Student: Which surface does this minibinder cover on the KilA-N domain of fowlpox virus protein FPV248?

Target: NFCKLSYEDIEIIMMKENEYINATRLCSSRGRDILDWMSKESSVELINELDRINRSCNDYYDYRGIVLNVVSDSETSELYVHRDLILHISHWISPLFSLKVVKFINSY

Starting binder: SEVRRIVAEALAVIDSVKDPEARAVRFLRRNLLEARALPGRSREYYNLASVSLAVLKRLRRKEQQ

Tutor: The binder's second helix lies against target Glu41, Val44, Glu45 and Asn48. Its third runs from target Arg55 and Arg64, past the strand carrying Val67 and Asn69, to Leu35, Asp33 and Asp36. All structures and outcomes here are computed and would need experimental confirmation.

Student: What do the binder mutations N31L, Y46L and R58H do?

Tutor: The variant ranks lower than the start. His58 hydrogen-bonds to target Asp36 but loses arginine's salt bridges to Asp33 and Asp36. Leu31 cannot hydrogen-bond to target Asn48, and position 46 loses only marginal contact. Either polar loss could matter.

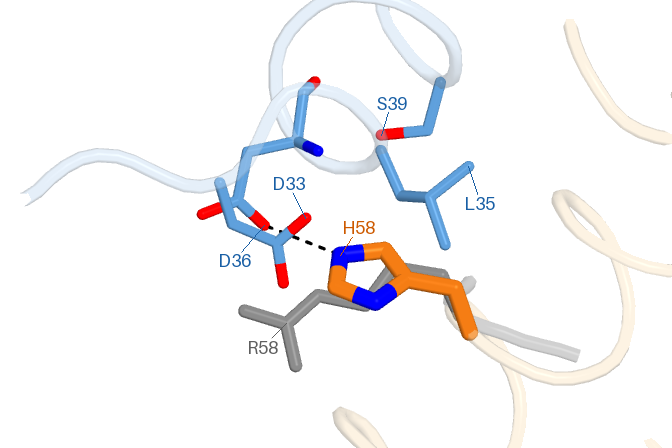
R58H beside target Asp33, Leu35 and Asp36, with the old side chain gray, the new orange and target residues blue. In every panel, a dashed line is a polar contact in that particular model; a bond that most other predictions lack is treated as absent in the text.

Student: How about F27N with N47F?

Tutor: Far lower, with no reliable placement. Phe27 originally rests on target Val44 and Glu45, while Asn47 hydrogen-bonds to the target backbone at Arg64 and Asn69. Reversing the polarity at both sites may spoil those fits.

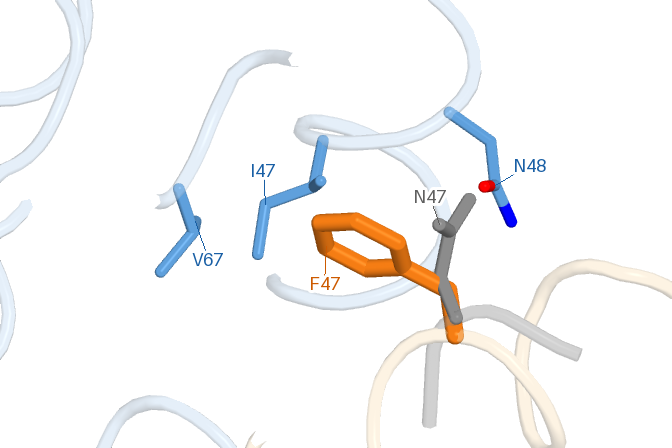
N47F near target Ile47, Asn48 and Val67, with the old binder laid onto the new pose.

Student: And R23L, A54Y and R58Y?

Tutor: These rank far lower than the start. Tyr54 reaches target Ser77 and Leu79, and Tyr58 hydrogen-bonds to Asp36, but the arginines' salt bridges to target Glu45, Asp33 and Asp36 disappear. No single mutation can be blamed.

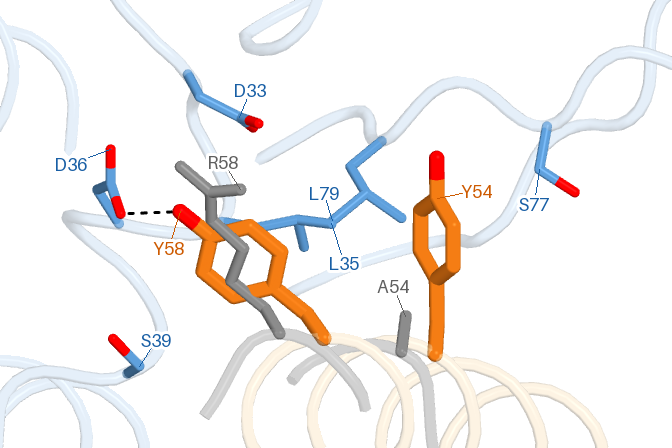
R58Y and A54Y near target Leu35, Asp36, Ser77 and Leu79.

Student: What comes of A12E, E44A and S50A?

Tutor: The variant ranks far lower, and its placement is uncertain. Alanines cannot supply Glu44's salt bridge to target Arg55 or Ser50's hydrogen bond to target Asn69, while binder position 12 starts without steady contact. Their effects cannot be separated here.

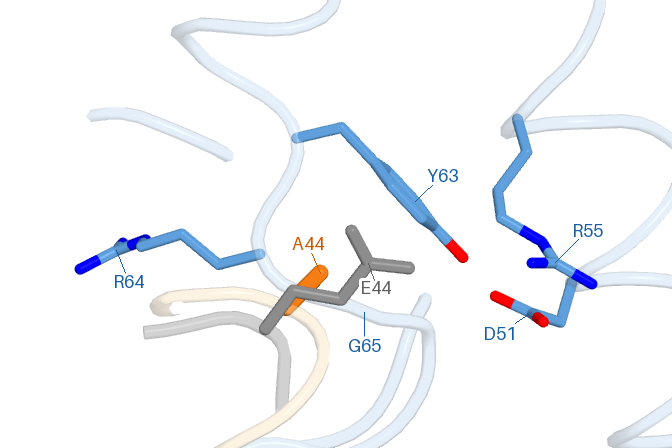
E44A among target Asp51, Arg55, Tyr63 and Arg64.

Student: What about V51W, A54F and V55L?

Tutor: Far lower again, without a dependable bound model. The original small residues fit against target Leu35, Met38, Ser39 and Val67, so enlarging all three may crowd the interface.

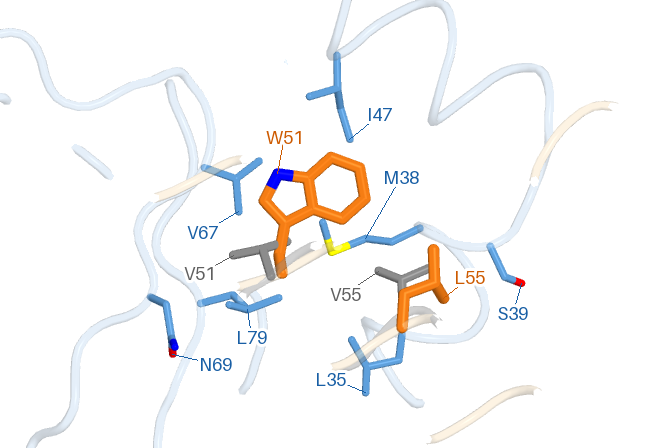
V51W and V55L near target Met38, Ser39 and Val67.

Student: How do E44A and L48K fare?

Tutor: They rank higher, giving a new running best. Ala44 gives up the salt bridge to target Arg55 but still touches Tyr63 and Arg64, and it removes a negative charge near Asp51. Lys48, replacing a leucine without steady contact, pairs with that target aspartate. Better charge matching is a plausible reason.

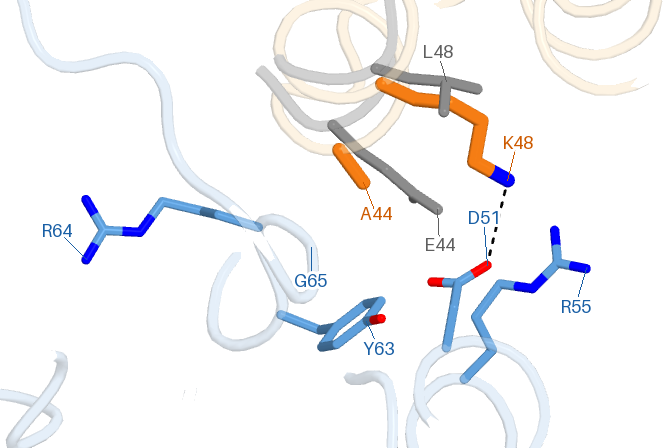
E44A and L48K beside target Asp51, Arg55, Tyr63 and Arg64.

Student: What does adding L59N do?

Tutor: Alone, it ranks far lower. Asn59 hydrogen-bonds to target Ser39, where leucine simply nestles against it. Binder Asn31 also loses its bond to target Asn48, and binder Val51 its contact with target Met38. Nonpolar packing seems more useful at position 59.

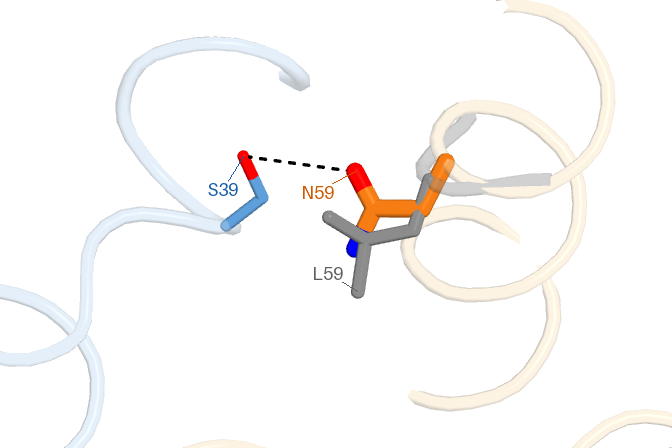
L59N next to target Ser39.

Student: And R23D, N31Y and A54V?

Tutor: This set ranks far lower than the running best. Asp23 puts a negative charge beside target Glu41, where arginine pairs with Glu41 and Glu45, so repulsion probably contributes. Tyr31 trades the hydrogen bond to target Asn48 for packing, while Val54 still meets target Leu35.

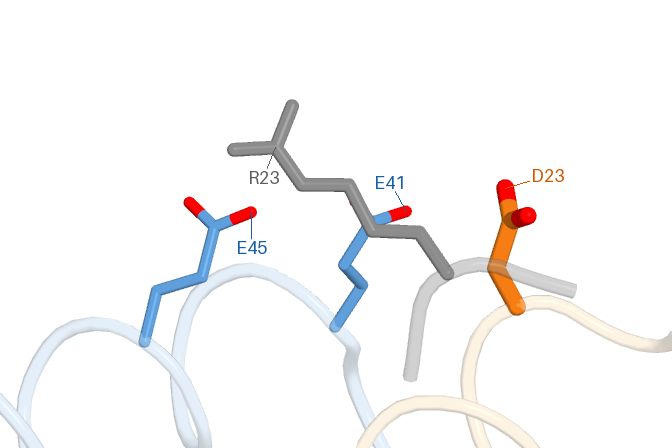
R23D facing target Glu41 and Glu45.

Student: What about R58Y by itself?

Tutor: It ranks higher and is carried forward. Tyr58 gives up the salt bridges but lies against target Leu35, Asp36 and Ser39, hydrogen-bonding to Asp36. The ring's broader packing may compensate. The earlier drop with R58Y may therefore reflect its companion mutations or the different background.

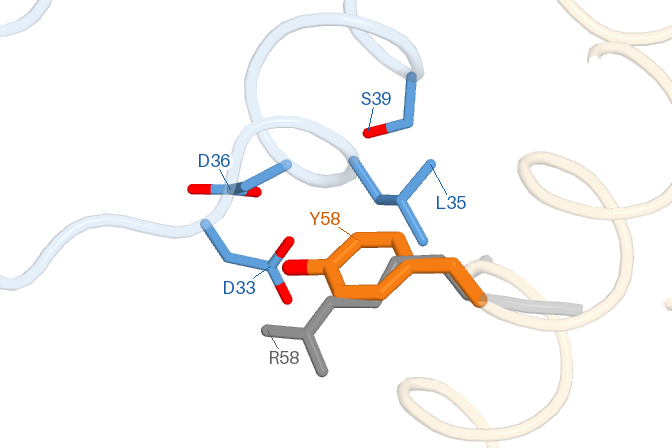
R58Y among target Asp33, Leu35, Asp36 and Ser39.

Student: Then F27L, A54L and Y58R?

Tutor: Higher, and all three enter the running best. Leu27 keeps phenylalanine's contacts with target Val44 and Glu45, and binder Leu28 joins in at Val44. Leu54 presses on target Leu35, which alanine only grazes, and Arg58 recovers its salt bridges. Since tyrosine outranks arginine as a single change, the leucines may supply the gain, though neither is isolated.

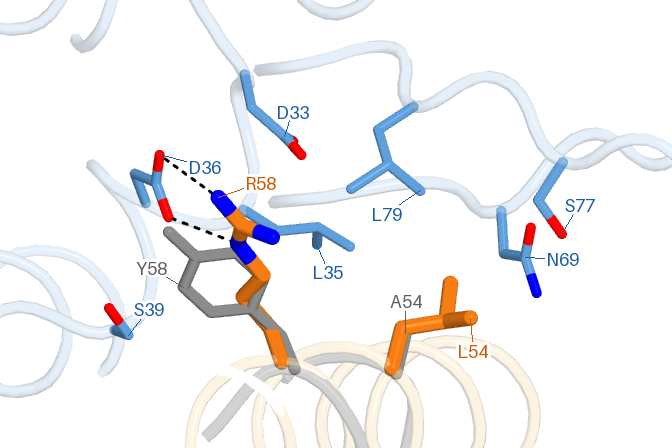
Y58R and A54L near target Asp33, Leu35 and Asp36.

Student: How about R43E, N47H and L59I?

Tutor: That variant ranks far lower. The binder shifts, Glu43 and Ile59 lose steady contact with target Arg64 and Ser39 respectively, and binder Arg23 loses its salt bridges. His47 still hydrogen-bonds to target Arg64 and Asn69, so the cost may lie in the overall displacement.

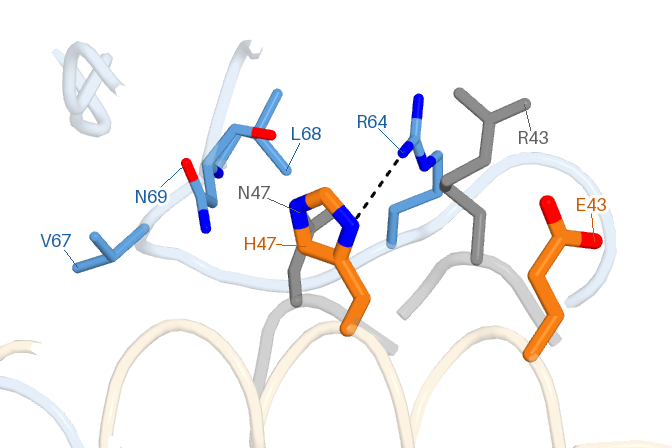
N47H and R43E beside target Arg64, Leu68 and Asn69.

Student: And R43D with N47Y?

Tutor: It ranks about level, so the running best stays. Asp43 removes a positive charge beside target Arg64 but hardly reaches it. Tyr47 replaces asparagine's backbone hydrogen bonds with packing along target Arg64, Leu68 and Asn69. Gains and losses may cancel.

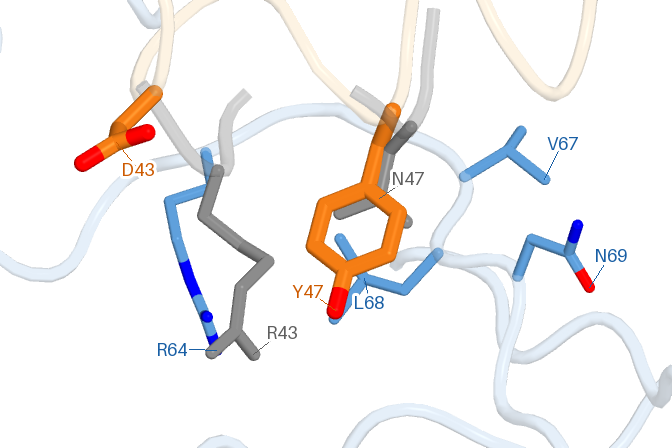
N47Y and R43D beside target Arg64, Leu68 and Asn69.

Student: What do R41H, R43V and Y45D give?

Tutor: A higher rank, and all are kept. Val43 touches target Arg64 without arginine's like charge. Asp45 forms a salt bridge with target Arg55, which tyrosine only brushes, while binder Glu34 loses its own. His41, in a binder loop, gains only faint contact with target Tyr60. Less positive charge probably suits this basic patch.

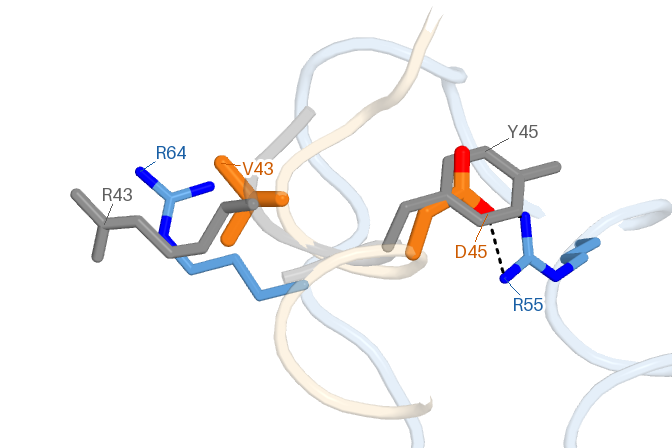
R43V and Y45D with target Arg55 and Arg64.

Student: What about V43E, N47H and L59I on that background?

Tutor: The rank is essentially unchanged, and they are not kept. Glu43 gains a salt bridge to target Arg64, His47 keeps only the backbone bond to target Asn69, and Ile59 maintains contact with target Ser39. These same residues rank far lower in the earlier variant, so context appears to matter.

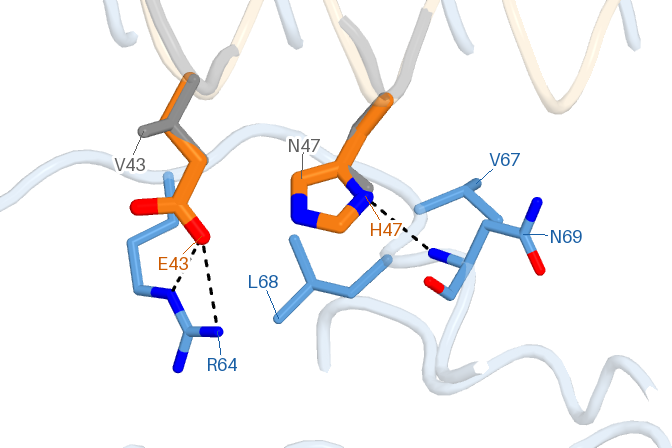
N47H and V43E near target Arg64, Leu68 and Asn69.

Student: And L27R with V51M?

Tutor: The pair ranks lower. Arg27 forms salt bridges with target Glu41 and Glu45, but binder Arg23 loses its bridge to Glu45, suggesting competition. Met51 exchanges target Leu79 for Met38, and binder Asn47 loses its bond to the target Asn69 backbone.

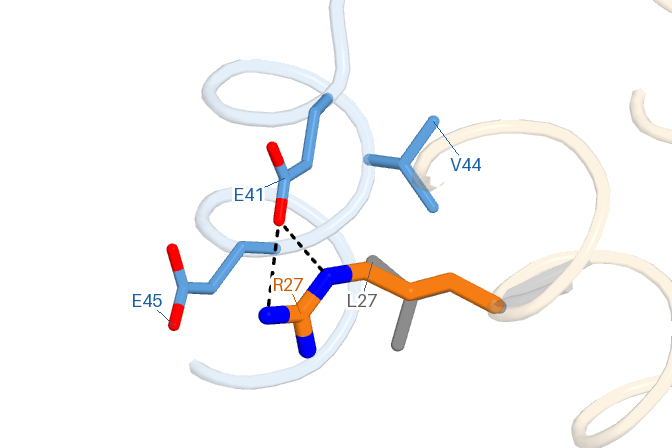
L27R against target Glu41, Val44 and Glu45.

Student: Which design ranks highest overall?

Tutor: The one carrying F27L, R41H, R43V, E44A, Y45D, L48K and A54L. It ranks far higher than the start, with a confidently predicted interface.

Its sequence: SEVRRIVAEALAVIDSVKDPEARAVRLLRRNLLEARALPGHSVADYNKASVSLLVLKRLRRKEQQ

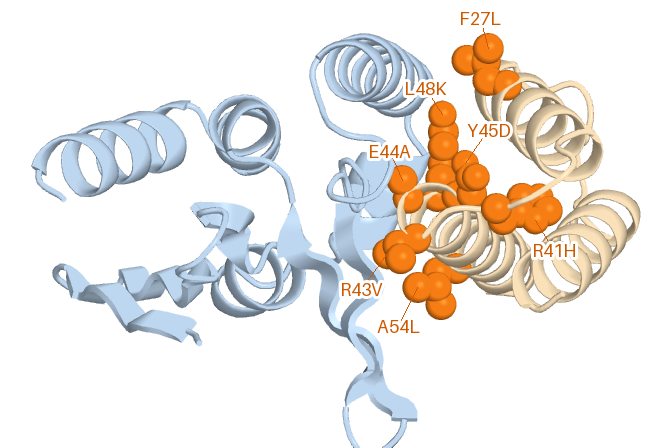
The whole final complex, with the target pale blue, the binder pale orange and side chains that differ from the start as orange spheres.

Student: So what does this target want from a binder?

Tutor: The predictions favor locally matched charges: binder Arg23 at target Glu41 and Glu45, Lys48 at target Asp51, Asp45 at target Arg55, and Arg58 and Lys62 at target Asp36. Tyrosine also serves at 58. Small neutral residues at binder positions 43 and 44 suit the loop around target Arg64.

Between these, they favor moderate nonpolar side chains on the binder: Leu27, Val51, Leu54, Val55 and Leu59. Binder Asn31, Asn47 and Ser50 supply hydrogen bonds, although 47 accepts histidine or tyrosine in some combinations.

They disfavor asparagine at 59, an acid at 23, polar or charged residues at 27, and enlarging 51, 54 and 55 together. Only the first of those warnings rests on a single mutation; the others are inferred from combinations.